# Reading the interface between a minibinder and a DUF4123 protein

The target was a DUF4123 domain-containing protein from Burkholderiaceae, and its sequence here may cover just one domain.

Target sequence: MHDDSGKERDDDDRPGLIMSPSIEAYFARRRPHTVPVRLYALFDGVLYQDRNGTVPDRTAACLALLDDTPDESVANAGPWLVDCEATSMLVNTALSSLAASSFGVSWLISAYPMTALADHLRANLDVELPDGQLALLRFHDARLMPSIASVMTPVQRLAFFVTVFDWLVECDGHLIEIARNAHPI

The site combined a β-strand, including target V127, E128 and L129, with a helical stretch carrying target L144, S147, I148 and V151. Nearby target loops supplied hydrophobic L137 and M152, polar T153 and positively charged R143. The binder was a 67-residue minibinder with four strands.

Starting design: SPRGLSLRLLSEESTLEIDPDGNKRLTTVTVLENTDGNVITIIVTEYFDPDGNLVDSVVERVLEKNQ

Backbone model:
């Protein structure tokens, strides 16, 4: 019941929690106790660059999903996935800034490691045009994702969201729940 | 016939309009079809000032059920 500034600072001084207040509170409450989960950010590289002046450095925690695909020449401007618990404070600060703009970030809570989640998302990026050519399904655009998810059938939703416990989009400090699963398969 | 998870992208088209003061309006219309033949049209309208800064966006959607 007294101010022990030397001991209490360790609990109150967590240098790695520079995140949007909305998702920080949500993740603290939603995290299941029986399986380890991680917080990921999914976003549009154009919006990130417009907000922050550059795209993130590519690391094990920061992937441009179009890298190593036929579309890699435009990968900076495409979908990006960040492991928020493994990335730098610089990137997490930039994501918090991007999330403060309306529909800047989608937050994904998953038990899958980075590469497995990235592979699943990457496998869902292509859609077929009527002439048989492929186009990008822009589910990483948080403005579109609520509508994309709403047109999916129940079978499509089950398979698309199988890798995540939660898929949330942030708008003006509010989280819109796109998907919430008890256990990802 | 339906193919698992695949949504079909029926069309995606953008139109840019610039007024005499240099304000810009970019309208992007995306049409997706699910495996049951239901179609959603998503209309994103983005407003830019003359310097190219995004100042507003509006998302509209229309769902058309098959039958």
């Amino acid at each position: 019941m007294h101010d022990d500034s030397g001991k209490e600072r360790d609990d109150d001084d967590r240098p790695g929690l520079i995140m949007s207040p909305s998702i920080e509170a949500y993740f603290a409450r939603r995290r299941p106790h029986t399986v380890p989960v991680r917080l990921y950010a999914l976003f549009d590289g154009v919006l990130y660059q417009d907000r922050n002046g550059t795209v993130p450095d590519r690391t094990a925690a920061c992937l441009a999903l179009l890298d190593d695909t036929p579309d890699e020449s435009v990968a900076n401007a495409g979908p990006w996935l960040v492991d928020c618990e493994a990335t730098s404070m610089l990137v997490n600060t930039a994501l918090s800034s991007l999330a403060a703009s309306s529909f800047g970030v989608s937050w994904l809570i998953s038990a899958y490691p980075m590469t497995a989640l990235a592979d699943h998302l990457r496998a869902n990026l292509d859609v077929e045009l009527p002439d048989g050519q492929l186009a990008l399904l822009r589910f990483h655009d948080a403005r579109l994702m609520p509508s994309i998810a709403s047109v999916m059938t129940p079978v499509q939703r089950l398979a698309f969201f199988v890798t995540v416990f939660d898929w949330l989009v942030e708008c003006d400090g509010h989280l819109i729940e796109i998907a919430r699963n008890a256990h990802p398969i | 016939s339906p193919r698992g998870l695949s949504l079909r992208l029926l069309s995606e088209e953008s139109t840019l309009e610039i007024d005499p003061d240099g304000n810009k309006r970019l309208t992007t219309v995306t049409v997706l079809e699910n495996t049951d033949g239901n179609v959603i049209t998503i209309i994103v309208t983005e407003y830019f000032d003359p310097d190219g800064n995004l100042v507003d966006s509006v998302v509209e959607r229309v769902l058309e059920k098959n039958q």

Each round applied one or more edits to the parent, meaning the best design up to that point. All structures and effects on binding came from computational prediction, and none was measured.

## Round 1: E12F/R61Y

The E12F/R61Y double substitution was predicted to reduce affinity for the target sharply. In the parent, binder E12 on strand 1 only grazed target R138, while binder R61 on strand 4 formed a hydrogen bond with target S147. Both edits exchanged a flexible, charged side chain for an aromatic ring. The variant could not be placed reliably on the target, so its contacts were unknown, and this round could not divide the loss between the edits.

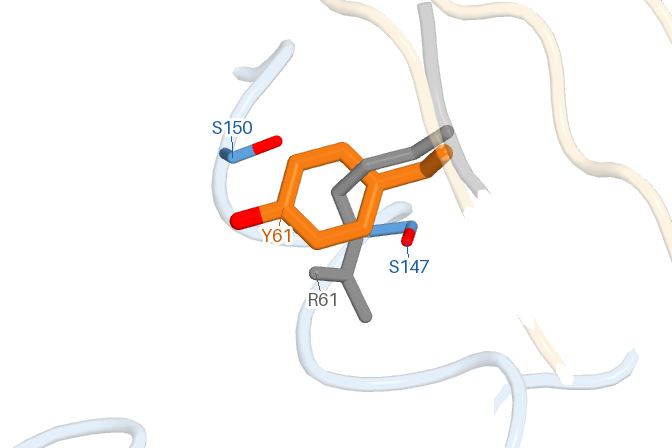
Binder R61Y near target S147 and S150, with the old side chain in gray, the new one in orange and target residues in blue. In every panel, a dashed line is a polar contact in that particular model; a bond that most other predictions lack is treated as absent in the text.

## Round 2: D36G/E46F

What was modeled in this case was D36G/E46F, and it appeared to impair binding severely. Binder D36, in a loop, had lightly touched target T153, and binder E46 on strand 3 had formed a salt bridge with target R143. No dependable arrangement of the new complex emerged. Phenylalanine cannot supply the charge for that bridge, a plausible cost, although glycine might also have loosened the loop.

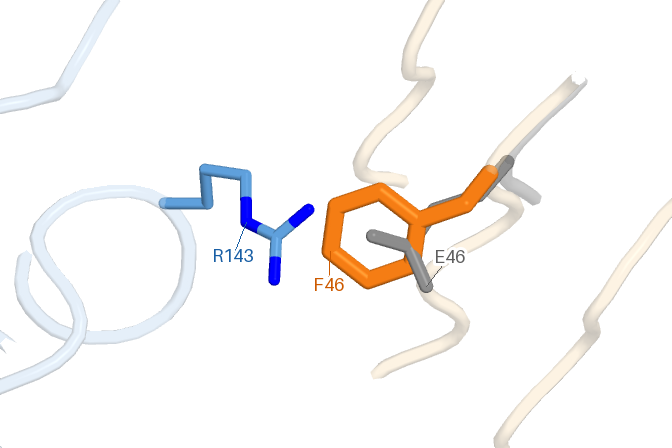
Binder E46F beside target R143, with the variant laid onto the parent's pose.

## Round 3: K24R/S57Q

The K24R/S57Q variant was predicted to bind the target worse. Binder K24 on strand 2 had no persistent target contact, and binder S57 on strand 4 only brushed target R143. The variant's position on the target was uncertain, and the parent's sparse contacts at these positions did not explain the decline.

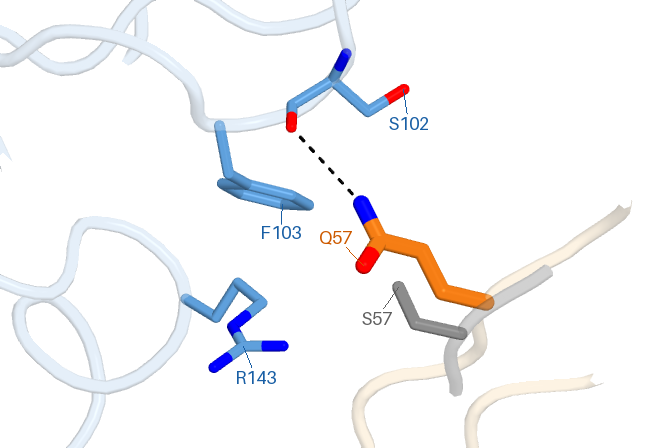
Binder S57Q with target S102, F103 and R143.

## Round 4: D36H

The D36H substitution reduced the computed affinity for the target. It replaced the binder's small, acidic loop residue near target T153 with a larger, mostly neutral ring, and the binding geometry became unclear. Since the original contact was so slight, the aspartate may have mattered through its charge or its influence on loop shape.

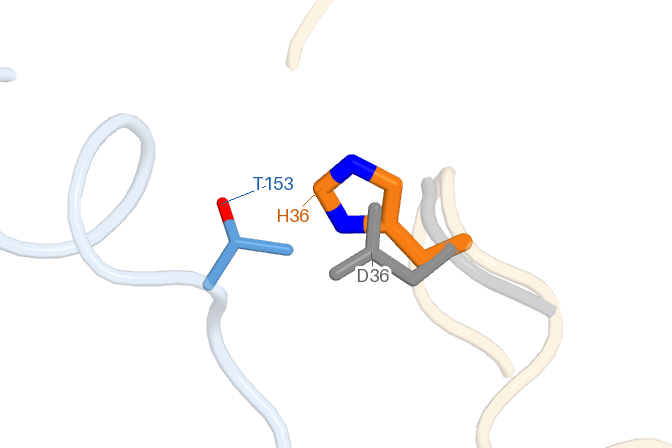
Binder D36H next to target T153.

## Round 5: D36S/E46Y

Here the modeled change was D36S/E46Y, and it appeared to weaken binding greatly. As in round 2, the binder lost both the acid near target T153 and the acid paired with target R143, and it had no well-defined placement. More polar replacements thus offered no rescue, which suggested that hydroxyl groups could not stand in for one or both carboxylates.

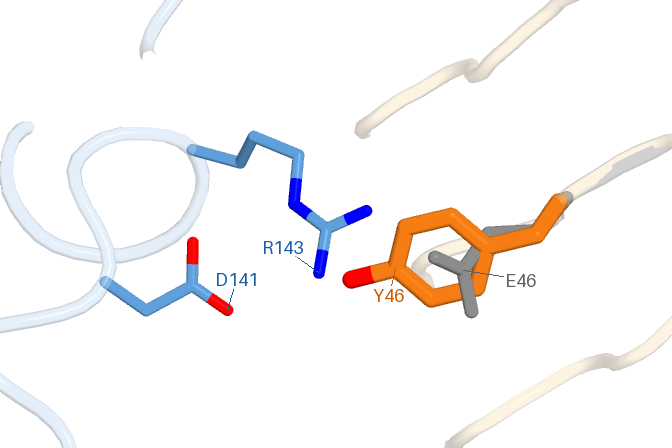
Binder E46Y near target D141 and R143, with the variant superimposed on the parent's pose.

## Round 6: L9I

The L9I variant was expected to bind the target less well. Binder L9 on strand 1 had rested against target V127 and L129, with its backbone hydrogen-bonded to that of target E128. Isoleucine is the same size as leucine but branches closer to the backbone, which may have spoiled this fit. The variant's pose was too uncertain to confirm that reading.

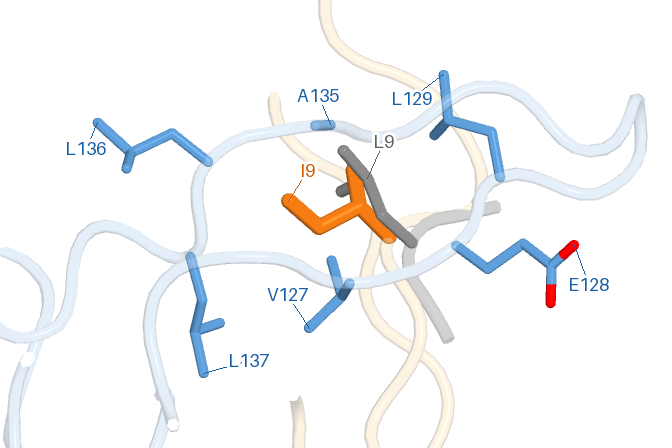
Binder L9I among target V127, E128, L129 and L137.

## Round 7: L9I/L10M

The L9I/L10M substitutions lowered predicted affinity by a wide margin. The isoleucine was now joined by a methionine at the next position on binder strand 1, where leucine had skimmed target P130. Again, no trustworthy complex resulted. The loss exceeded that for L9I alone, suggesting that the more flexible methionine added a cost in this background.

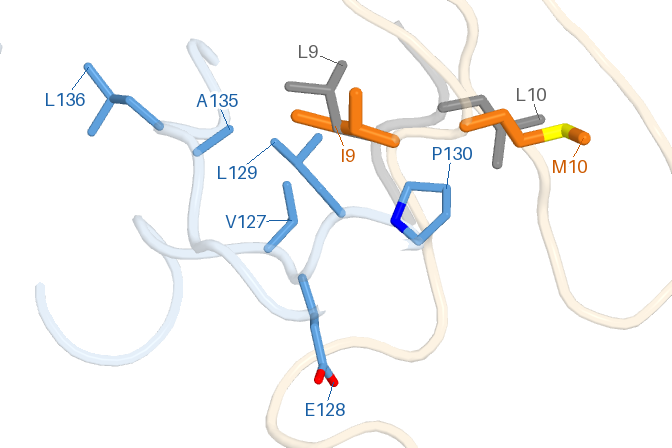
Binder L9I/L10M alongside target V127, E128, L129 and P130.

## Round 8: V29E/V59T

When V29E/V59T was modeled, it appeared to leave binding essentially unaffected. Binder position 29 on strand 2 made no lasting target contact as either valine or glutamate. On strand 4, binder V59 had leaned against target R143, whereas the similarly shaped but more polar threonine hardly reached it. That lighter contact seemed tolerable, but the edits were not carried forward.

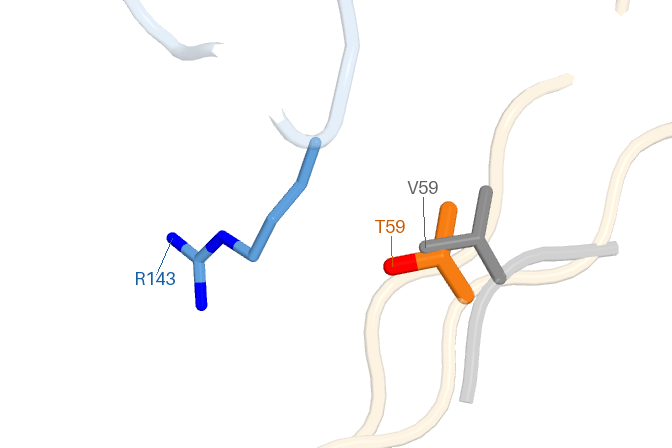
Binder V59T beside target R143.

## Round 9: R61L

The R61L variant was predicted to bind far worse. Leucine lacks both the reach and the polar end with which binder R61 had hydrogen-bonded to target S147, and the variant's placement was unresolved. Together with the tyrosine tried in round 1, this suggested that the position suited a long, flexible, positively charged side chain.

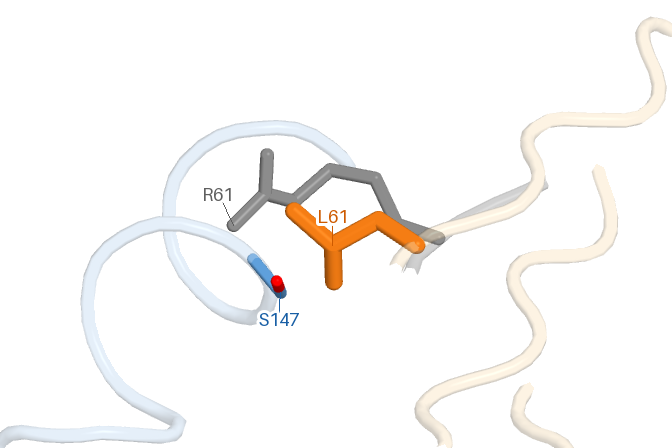
Binder R61L opposite target S147.

## Round 10: N34V

The N34V substitution caused a large drop in predicted affinity. Binder N34 on strand 2 had hydrogen-bonded to the backbone of target V151 while nestling against target V151 and T153. Valine's side chain cannot form hydrogen bonds. The new contacts could not be assigned, but the loss of a polar anchor on the target backbone was a likely explanation.

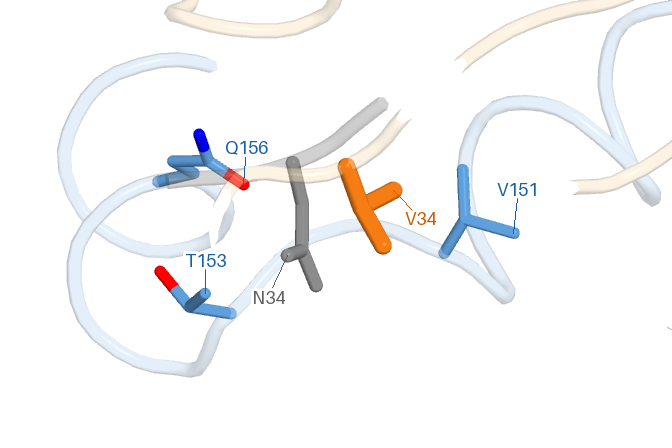
Binder N34V with target V151, T153 and Q156.

## Round 11: L9W

What was modeled in this round was L9W, and it appeared to impair binding. Tryptophan put a bulky ring system where the binder's leucine had fitted against target V127 and L129, and no reliable pose was found. Since isoleucine had also fared worse, the position seemed to depend on leucine's shape as well as its hydrophobicity.

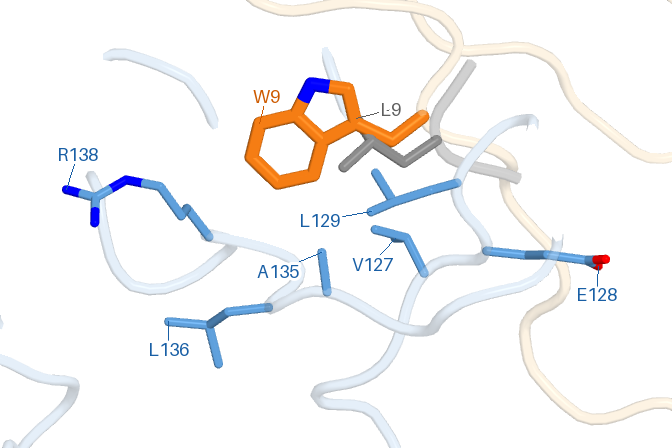
Binder L9W near target V127, E128, L129 and R138.

## Round 12: L5T

The L5T variant was predicted to bind the target better. In the binder's N-terminal loop, L5 had lain against target Q156, whereas threonine settled against target N124, L137 and F160. Elsewhere, binder D36 made firmer contact with target T153, and binder L7 lost its packing with target V151. The smaller side chain may have let the loop sit in a more favorable spot. This variant became the parent.

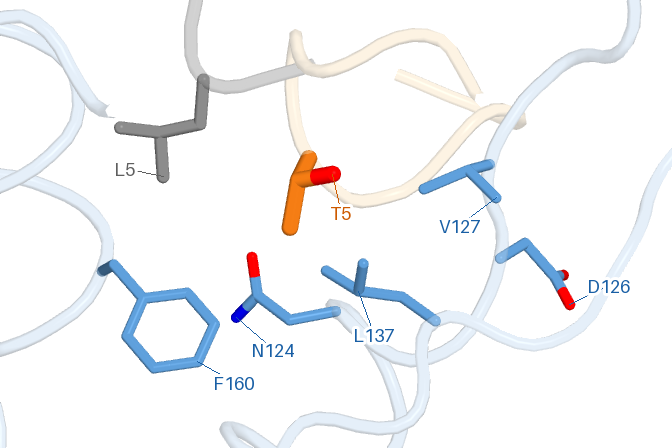
Binder L5T with target N124, L137 and F160, with the old binder laid onto the new pose.

## Round 13: S6G

The S6G substitution enhanced predicted affinity for the target. This binder loop position made only glancing contact with target Q156 before and after, but neighboring binder L7 regained its contact with target V151. Glycine permits backbone angles that other residues disfavor, so the benefit may have come indirectly, through a better-seated loop. S6G joined L5T in the parent.

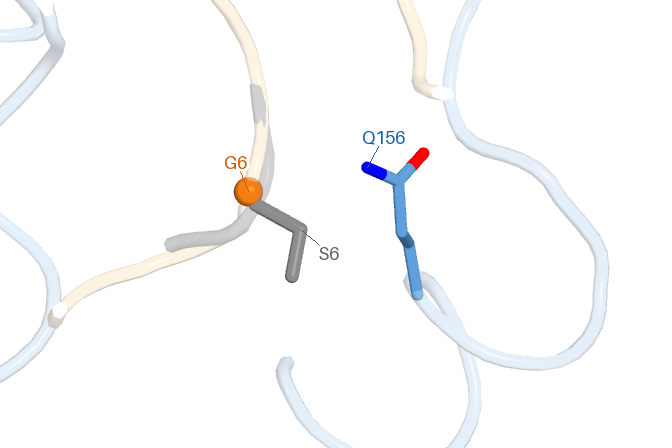
Binder S6G next to target Q156.

## Round 14: D36P

The modeled edit here was D36P, and it appeared to damage binding badly. Proline gave up the contact that binder D36 had made with target T153, and binder N34 lost its packing against that same threonine. Proline restricts the backbone and lacks an amide hydrogen, so it may have reshaped the loop and disturbed the adjoining strand, besides removing the negative charge.

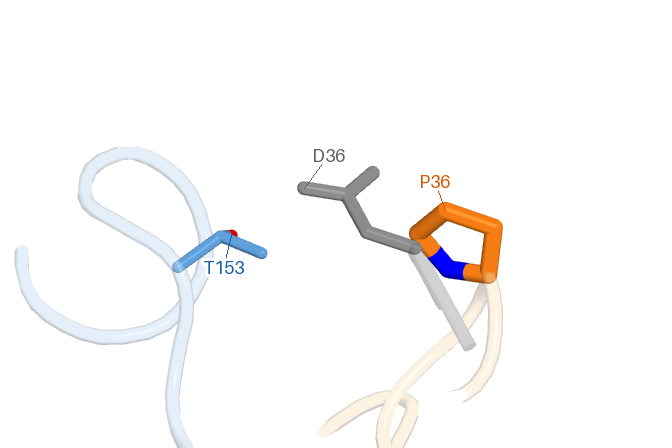
Binder D36P near target T153.

## Round 15: N38D/N53K

The N38D/N53K variant was computed to bind the target better. Binder position 38 on strand 3 remained at the fringe of target V151, and binder loop position 53 had no consistent target partner in either form. The contacts did not explain the gain, though the added charges might have acted at longer range. Both edits passed into the parent.

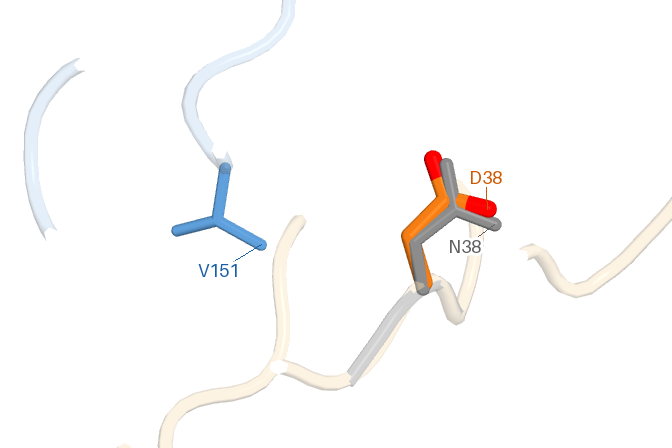
Binder N38D beside target V151.

## Round 16: L10K/L32F

The L10K/L32F substitutions were predicted to reduce affinity steeply. On strand 2, binder L32 had contacted target L137, and phenylalanine extended this to target V127 and I148. Binder position 10 stayed in marginal contact with target P130. Broader contact therefore did not guarantee a better design. The ring may have crowded the interface, or lysine may have suited strand 1 poorly, but neither edit was tried alone.

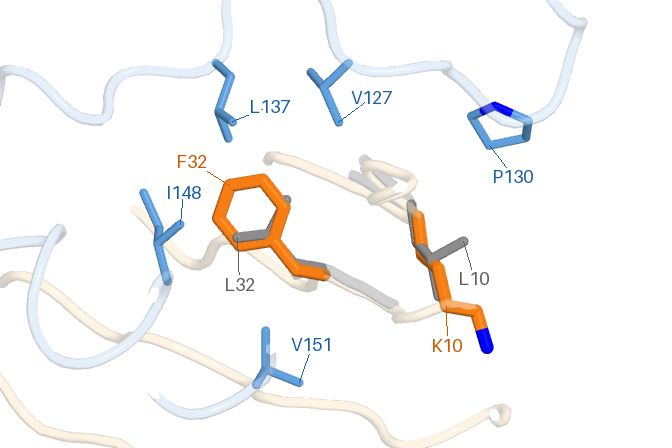
Binder L10K/L32F with target V127, P130, L137, I148 and V151.

## Round 17: R8L/E46D

With R8L/E46D, modeled binding appeared about unchanged. On strand 1, binder R8 had only skirted target V127, E128 and P130, while leucine sat more closely against target E128 and L129. Binder D46, although shorter than glutamate, kept the salt bridge to target R143. This was consistent with charge mattering more than length there, though the edits could have offset each other. The parent was retained.

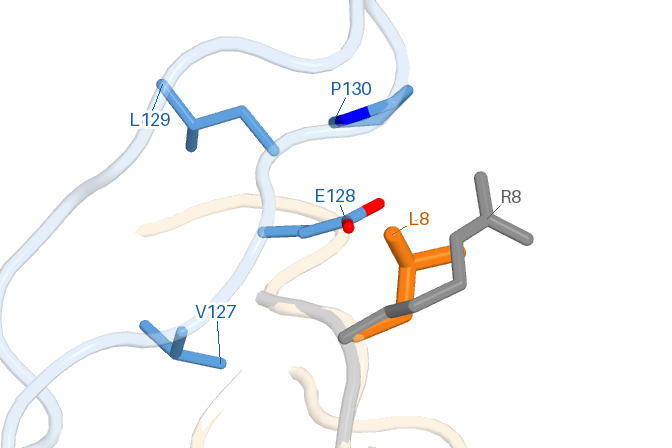
Binder R8L along target V127, E128, L129 and P130.

## Round 18: D36E/V44L

The D36E/V44L variant was predicted to bind the target more tightly. Binder E36 preserved the loop's negative charge and its contact with target T153. On strand 3, binder V44 had scarcely reached target R143 and L144, whereas the longer leucine pressed against both, and binder I42 gave up its packing with target L144.

Farther away, binder K53 gained a salt bridge with target D50 and a hydrogen bond to its backbone, and binder L54 came against target F103. Better filling of the space near the target helix was a plausible contributor, but neither edit could be credited separately. Both were kept.

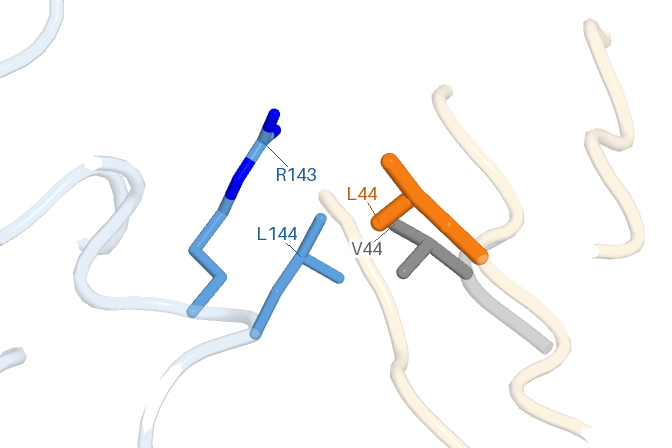
Binder V44L against target R143 and L144.

## The resulting design

The best design overall was the round 18 variant, which carried L5T/S6G/D36E/N38D/V44L/N53K. It ranked far above the start, and its interface was predicted with confidence.

Final design: SPRGTGLRLLSEESTLEIDPDGNKRLTTVTVLENTEGDVITIILTEYFDPDGKLVDSVVERVLEKNQ

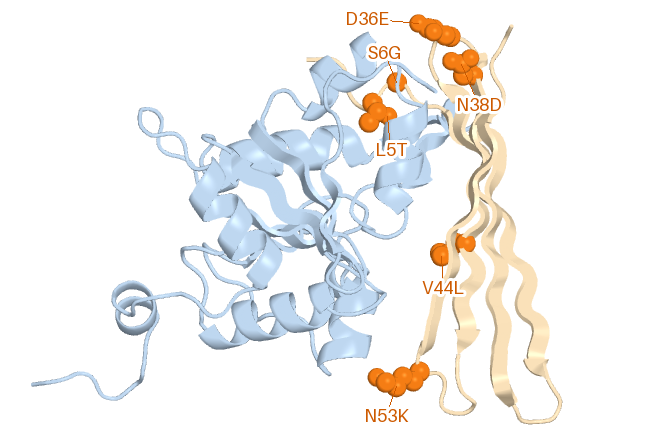
The whole final complex, with the target in pale blue, the binder in pale orange and side chains that differ from the start as orange spheres.

## What this target wanted from a binder

The predictions favored an aliphatic center. Binder L7, L32 and I40 together covered target L137, I148, V151 and M152, while binder L44 reached target R143 and L144. At binder position 9, where the backbone paired with the target strand, leucine was preferred to both isoleucine and tryptophan.

Around that center, the predictions favored particular polar side chains on the binder: asparagine at 34 to bond with the backbone of target V151, an acid at 36 beside target T153, and an acid at 46 opposite target R143. Arginine was favored at binder position 61, although its hydrogen bond to target S147 had become a packing contact in the final complex. Binder K53 ultimately paired with target D50. In the binder's N-terminal loop, small residues did best, with T5 against target N124, L137 and F160, and G6 beside it.

The changes to avoid, by these predictions, were hydrophobic replacements for binder N34 or R61, a differently shaped side chain at binder position 9, and histidine or proline at binder position 36. Removing the binder's acids at 36 and 46 together was also strongly disfavored, as were both pairs of edits that replaced binder L10, including the one that put an aromatic ring at position 32.